Researcher: The target is a DUF7344 domain-containing protein from Halorubrum.

Target sequence: MHTETQTASTETLLRAVADPERRAILRHLHATDSRAVGVDDLAEAIESRDRPTDDGQTAIELHHTHLPMLADAEVIEFDRERGAVAYRGDDRVETLLEFVSDRLE

Starting minibinder: SFANLSPEERAQFDLYSIFNKMPAKKRRKANRILRRALKELGISPEQLRELKRKLEELAKEKGADKITVEEIERVVEEIIAEQ

Folding the sequences together gives this model.
């Protein structure tokens, strides 16, 4: 259920979930018990599989590219000064993530 | 635009604000301690608020960037022992 009339366009939502790294971010945020997540903790969570720690490169990408795009799509709120993210959730995004996982991967 | 945060989530964001004033390596360690306190130790909302209060007091006394990882660990242990 949407509690707002704010609706990201279809293109904005599709663009937000098109990137595999943004999908990993969203899956992590969906699974987290707390809706408040530090960017450094998020970066550590999503970078742990495929590459060595690179002294904060993932956190830089989160700050400059990924988190702004997810905030524009209204699926998160991003406080740059605190370095913190709040997950809003969006049924359309969750359905899209499920579809991608089930049908395209 | 964090208007829908619970009191617990708001306390977490206030702690992030303190930690964000620290050098990056210390900040990451501080965030890990908080996460473990929330998930592994299961501290209550009241305990989280008390953690915030104690760390704010330390930040006022000596500066957030001067709080050590060991001090954060000790404050968490103290809060758990009090409850």
């Amino acid at each position: 259920m949407h509690t707002e009339t704010q609706t990201a366009s279809t293109e904005t939502l599709l663009r937000a979930v098109a990137d595999p790294e943004r999908r990993a971010i969203l899956r992590h945020l969906h699974a987290t018990d707390s809706r408040a997540v530090g960017v450094d903790d998020l970066a550590e969570a999503i970078e742990s599989r495929d590459r060595p720690t690179d002294d904060g490169q993932t956190a830089i990408e989160l700050h400059h590219t990924h988190l702004p795009m997810l905030a524009d799509a209204e699926v998160i709120e991003f406080d740059r000064e605190r370095g913190a993210v709040a997950y809003r959730g969006d049924d359309r995004v969750e359905t899209l993530l499920e579809f991608v996982s089930d049908r395209l991967e | 635009s964090f208007a829908n945060l619970s009191p617990e989530e708001r306390a977490q964001f206030d702690l992030y604000s303190i930690f964000n004033k620290m050098p990056a390596k210390k900040r990451r360690k501080a965030n890990r301690i908080l996460r473990r306190a929330l998930k592994e130790l299961g501290i209550s909302p009241e305990q989280l608020r008390e953690l915030k209060r104690k760390l704010e007091e330390l930040a006022k006394e000596k500066g957030a960037d001067k709080i050590t990882v060991e001090e954060i660990e000790r404050v968490v242990e103290e809060i758990i022992a009090e409850q």

Modeller: Every structure and every effect on binding discussed here is computed, not measured.

Researcher: What does S17G, in the binder's first helix, do?

Modeller: It is predicted to strengthen binding greatly, and this becomes the working design. Ser17 rests against target Arg82, which glycine only grazes. The binder shifts, and its Ser1, Asn4 and Leu5 take over from Phe2 in contacting target Glu77. Removing the side chain may give the helix room to settle.

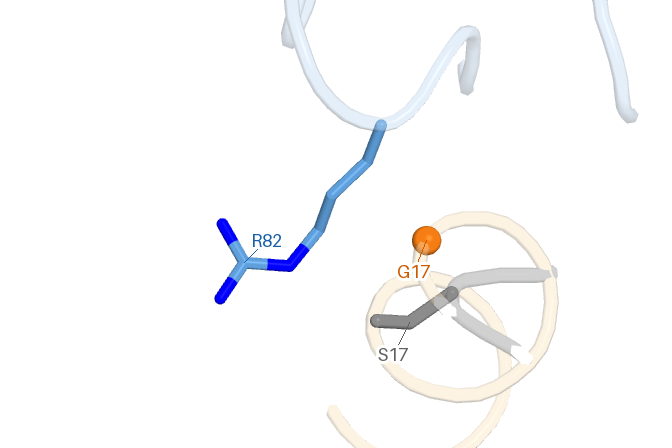
S17G beside target Arg82, with the old side chain gray, the new one orange and target residues blue. Dashes in these pictures mark polar contacts in a single prediction; the discussion ignores those that don't recur across predictions.

Researcher: With Gly17 in place, how does F13K fare in the same helix?

Modeller: Predicted binding is about the same, so Phe13 stays. Its ring lies on target Ala36, Asp79, Ala84, Val85 and Ala86. In a shifted pose, lysine gives up part of that patch but forms a salt bridge with Asp79, which may offset the loss.

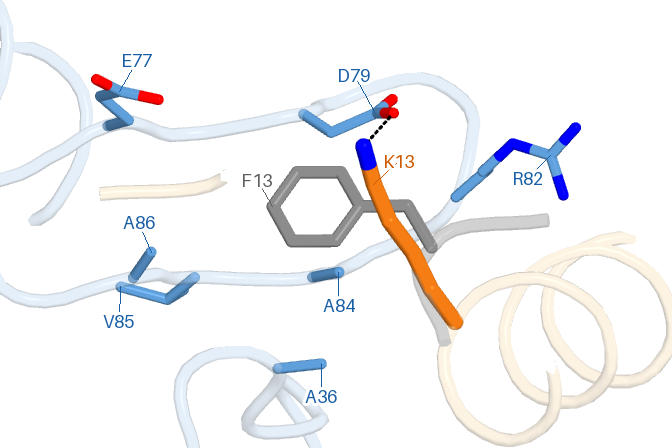
F13K with target Ala36, Asp79, Arg82 and Ala84 to Ala86.

Researcher: What about E9D, earlier in that helix?

Modeller: That variant is predicted to bind far more weakly. Glu9 forms a salt bridge with target Arg88. Aspartate loses it and hydrogen-bonds to target Ser34 instead. The charge is unchanged, so reach seems to matter.

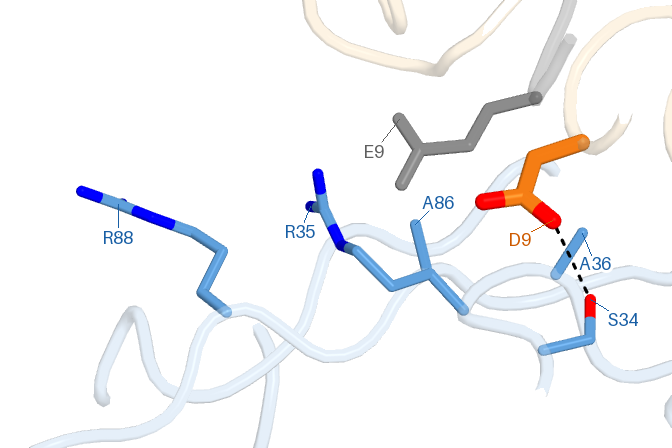
E9D with target Ser34, Arg35 and Arg88.

Researcher: And N20F, further along the first helix?

Modeller: It is computed to be strongly unfavorable. Asn20 hydrogen-bonds to the backbone of target Glu81. Phenylalanine touches target His63, Arg82 and Gly83, but this packing apparently cannot replace the polar bond.

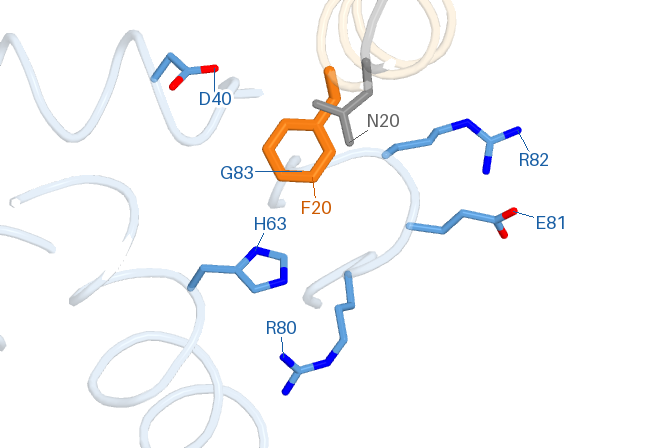
N20F with target His63, Glu81, Arg82 and Gly83.

Researcher: What happens with E9W?

Modeller: Tryptophan is predicted to impair binding severely. It cannot reproduce the salt bridge from Glu9 to target Arg88, a plausible cause, though the binder cannot be placed reliably enough to read new contacts.

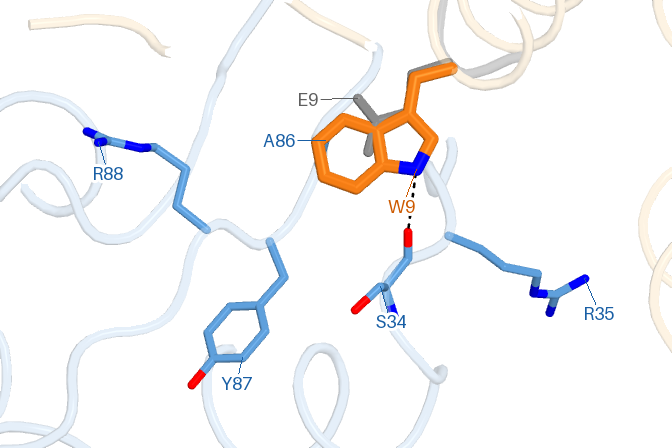
E9W with target Arg35, Tyr87 and Arg88.

Researcher: The next round is N31K, in the second helix. What is the result?

Modeller: Much weaker binding is predicted. Asn31 sits against target Asp41, so a positive charge might look suitable, yet the variant has no dependable bound arrangement. The contacts do not explain why.

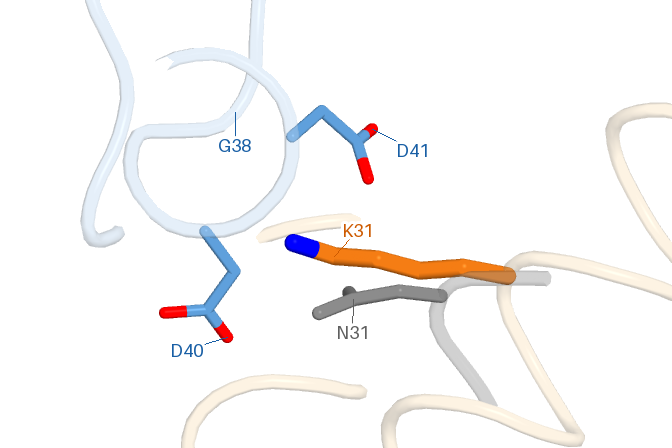
N31K with target Gly38, Asp40 and Asp41.

Researcher: How about R27H, also in the second helix?

Modeller: This mutation is predicted to weaken binding sharply. Arg27 forms a salt bridge with target Asp40, whereas histidine merely touches it. Shorter and mostly uncharged, histidine is probably a poor partner for that carboxylate.

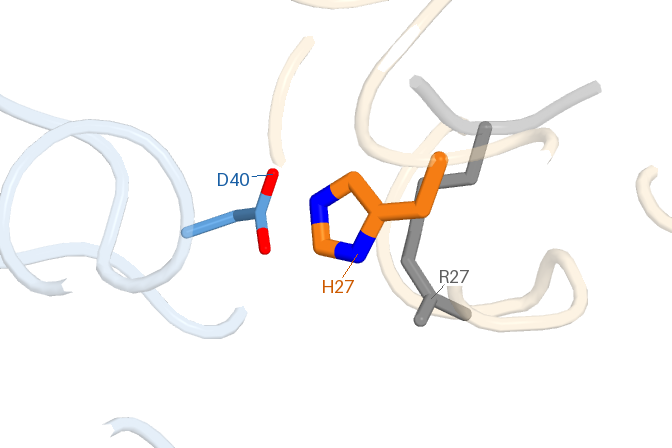
R27H with target Asp40.

Researcher: What does L5Y do in the binder's N-terminal loop?

Modeller: It is computed to be highly unfavorable. Leu5 leans on target Glu77. Tyrosine hydrogen-bonds to that glutamate and touches target Ala86, but binder Asn4 loses its own bond to Glu77. That exchange may be costly, although with other contacts gained, the size of the loss is unexplained.

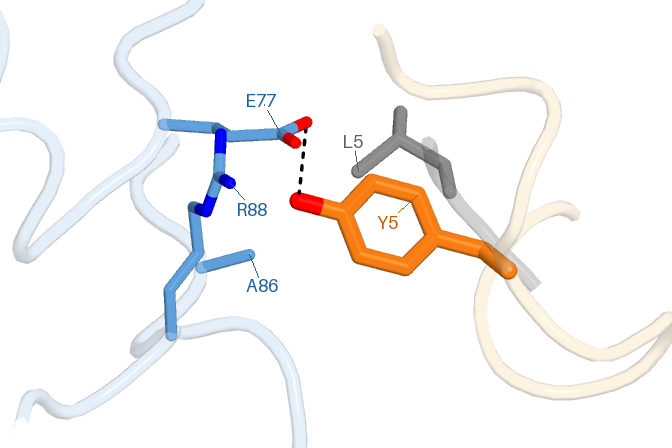
L5Y with target Glu77, Ala86 and Arg88.

Researcher: Back in the first helix, what about N20D?

Modeller: The design is predicted to bind more weakly. The hydrogen bond from Asn20 to the backbone of target Glu81 disappears, and aspartate hardly meets Glu81 or Arg82. Like phenylalanine, it has no side-chain hydrogen bond donor, which suggests the amide is what counts.

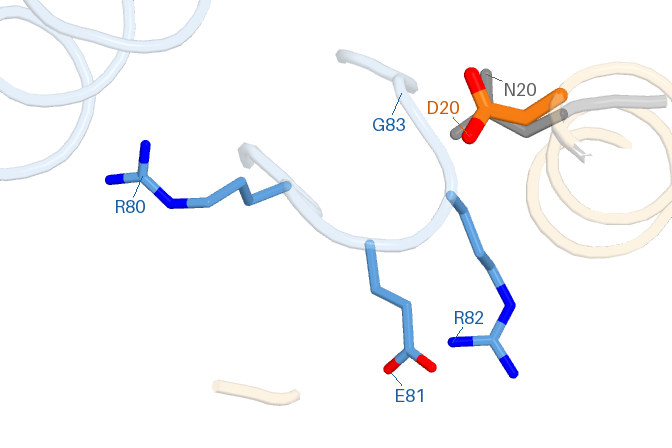
N20D with target Arg80 to Gly83.

Researcher: And Y16H, one helical turn earlier?

Modeller: It is predicted to impair binding greatly. Tyr16 covers target Val37, Gly38 and Ala84, small nonpolar residues suited to a broad ring. Histidine may be too small and polar, but its pose is too uncertain to confirm that.

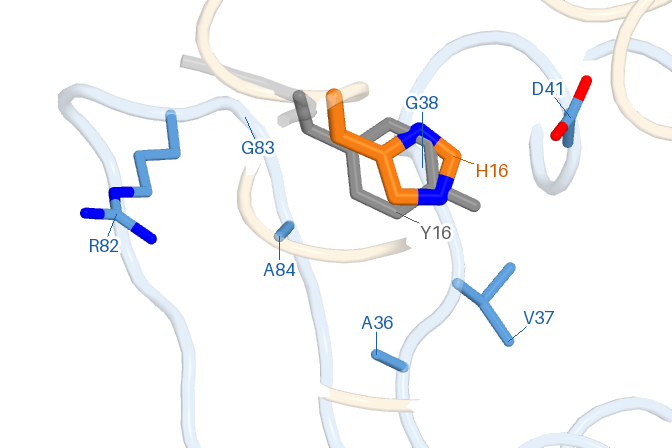
Y16H with target Val37, Gly38 and Ala84.

Researcher: How does G17W compare with the working design?

Modeller: It is predicted to bind much more weakly. Tryptophan presses on target Arg82, where glycine leaves space. The binder moves, and its Ser1, Asn4 and Leu5 lose contacts with target Glu77, consistent with bulk displacing the helix.

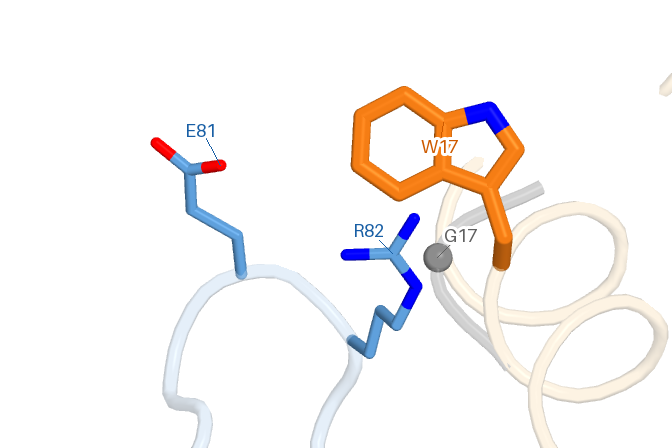
G17W with target Glu81 and Arg82.

Researcher: What comes of Q12W, in the first helix?

Modeller: That mutation is computed to be unfavorable. Gln12 both touches target Ala36 and hydrogen-bonds to its backbone. Tryptophan keeps only the packing, so the missing bond is the likely cost.

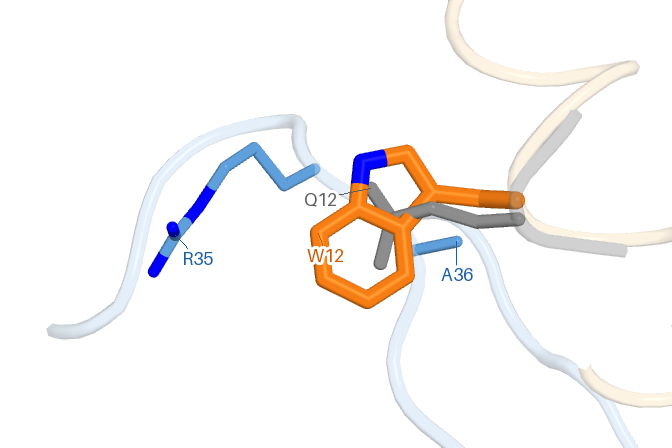
Q12W with target Arg35 and Ala36.

Researcher: And R35S, in the binder's second helix?

Modeller: Predicted binding hardly changes, and the working design still carries only S17G. Binder Arg35 forms a salt bridge with target Asp41, while serine makes no lasting contact. This bridge appears dispensable, perhaps because water solvates the charges nearly as well.

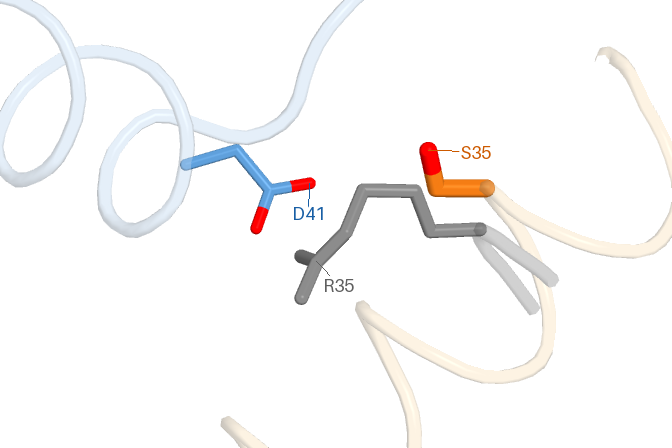
Binder mutation R35S with target Asp41.

Researcher: What does the round with F2L, in the N-terminal loop, show?

Modeller: Leucine is predicted to improve binding, and it joins the working design. Phe2 touches target Arg82, whereas leucine meets both Asp79 and Arg82, and binder Phe13 gains contact with Arg82 too. The smaller, branched side chain may fit this spot more snugly.

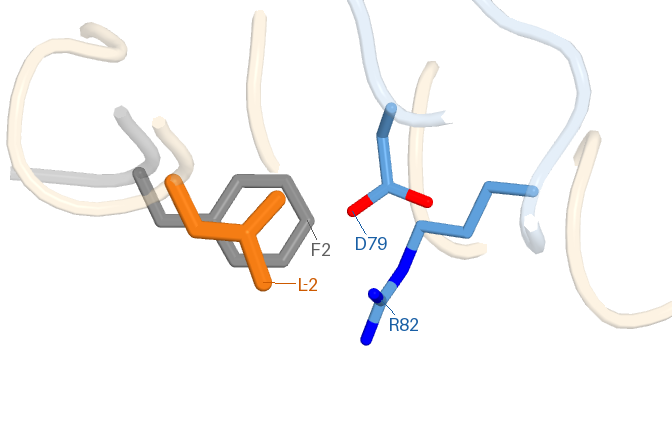
F2L with target Asp79 and Arg82.

Researcher: On that background, what does F13Y do?

Modeller: It is predicted to weaken binding greatly. Tyrosine hydrogen-bonds to target Asp79, but the pose shifts and the ring leaves target Ala36, Val85 and Ala86. Lysine also leaves them, with little predicted cost, so perhaps a salt bridge compensates where a hydroxyl cannot.

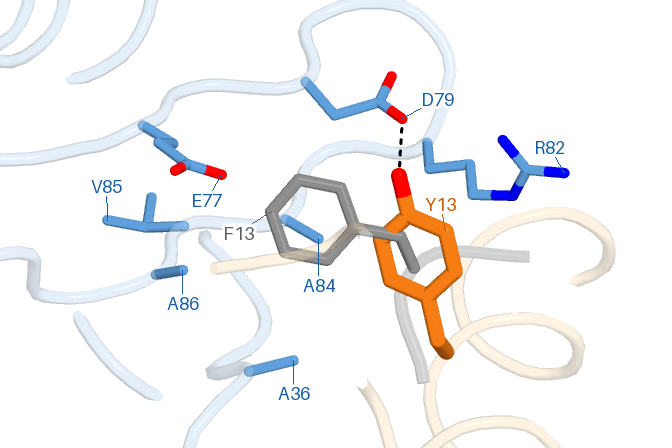
F13Y with target Ala36, Asp79, Val85 and Ala86.

Researcher: How does N31K fare with Leu2 present?

Modeller: It is computed to be very unfavorable. Asn31 now only brushes target Asp40 and Asp41. Lysine forms a salt bridge with Asp40, but the binder shifts and its Ser1 and Asn4 lose hydrogen bonds to target Glu77. The local gain may come at the expense of the overall fit.

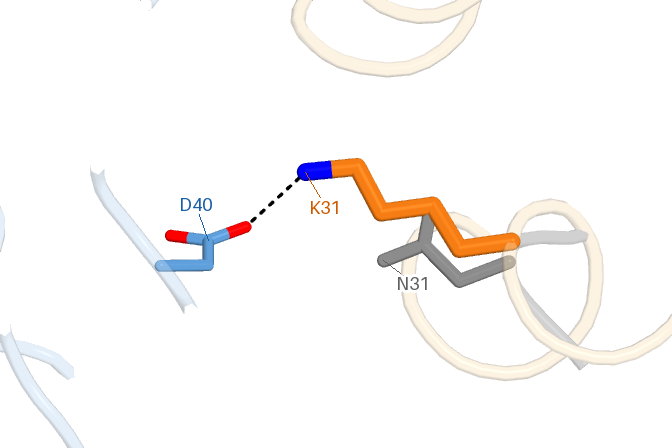
N31K near target Asp40, with the old binder laid onto the new pose.

Researcher: What about G17R?

Modeller: Arginine is predicted to impair binding severely. Unlike glycine, it lies against target Arg82, bringing two positive charges together, and the pose shifts. Repulsion may contribute, but serine and tryptophan also trail glycine, so crowding is the likelier common cause.

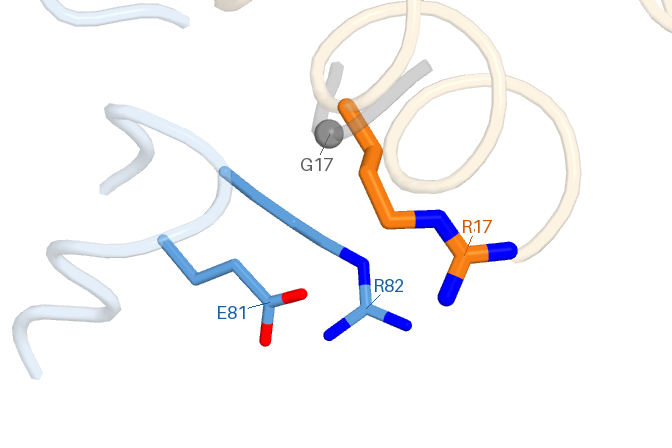
G17R with target Glu81 and Arg82.

Researcher: And Q12E?

Modeller: This variant is predicted to bind more tightly and becomes the working design. Glutamate preserves glutamine's packing and hydrogen bond to the backbone of target Ala36, while adding a salt bridge to target Arg35. Its similar shape probably lets it add charge without disturbing the fit.

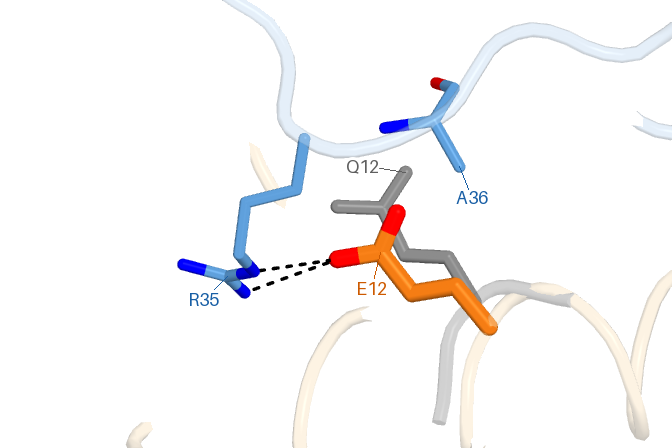
Q12E with target Arg35 and Ala36.

Researcher: With Glu12 included, what does N31K do?

Modeller: Once again it is predicted to weaken binding greatly, so Asn31 stays. Asparagine only skims target Asp40 and Asp41, and the lysine variant yields no trustworthy pose, leaving the cause unresolved.

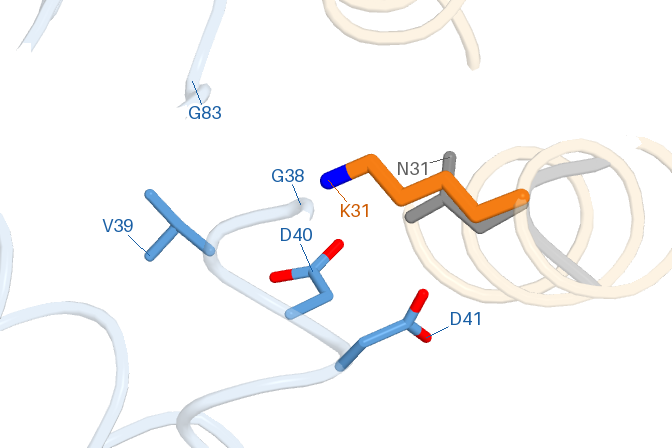
N31K near target Asp40 and Asp41, with the variant laid onto the earlier design's pose.

Researcher: Which design is best overall?

Modeller: The one carrying F2L/Q12E/S17G. It is predicted to bind far more tightly than the starting design, and its interface is modelled with confidence.

Final sequence: SLANLSPEERAEFDLYGIFNKMPAKKRRKANRILRRALKELGISPEQLRELKRKLEELAKEKGADKITVEEIERVVEEIIAEQ

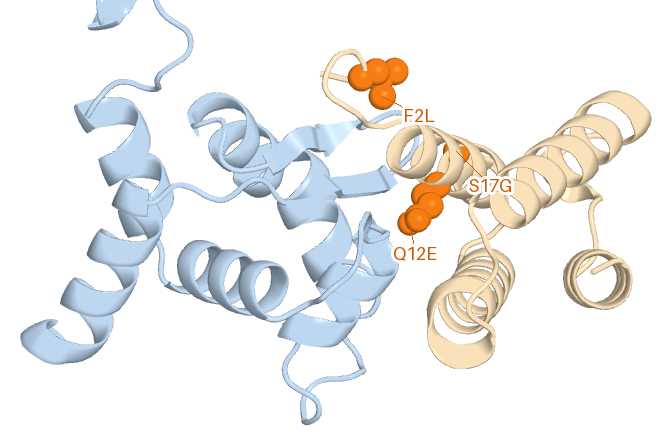
The final complex, with the target pale blue, the binder pale orange and side chains that differ from the start as orange spheres.

Researcher: What does this target want from a binder?

Modeller: The predictions favor a first helix that lays the aromatic rings of Phe13 and Tyr16 over target Ala36 to Gly38 and Ala84 to Ala86, with binder Gly17 leaving room beside target Arg82. Around that core, they favor polar side chains with sufficient reach: Glu9 for target Arg88, Glu12 for target Arg35 and the Ala36 backbone, the Asn20 amide for the backbone of target Glu81, and Arg27 for target Asp40. In the binder's loop, leucines suit positions 2 and 5, while Ser1 and Asn4 hydrogen-bond to target Glu77.

They disfavor bulk at binder position 17, aspartate or tryptophan at 9, tryptophan at 12, histidine at 16 or 27, loss of the amide at 20, tyrosine at 5 or 13, and lysine at 31. Lysine at 13 and serine at 35 are tolerated without gain. A new polar contact looks most useful when it preserves the existing ones and leaves the binder seated as before.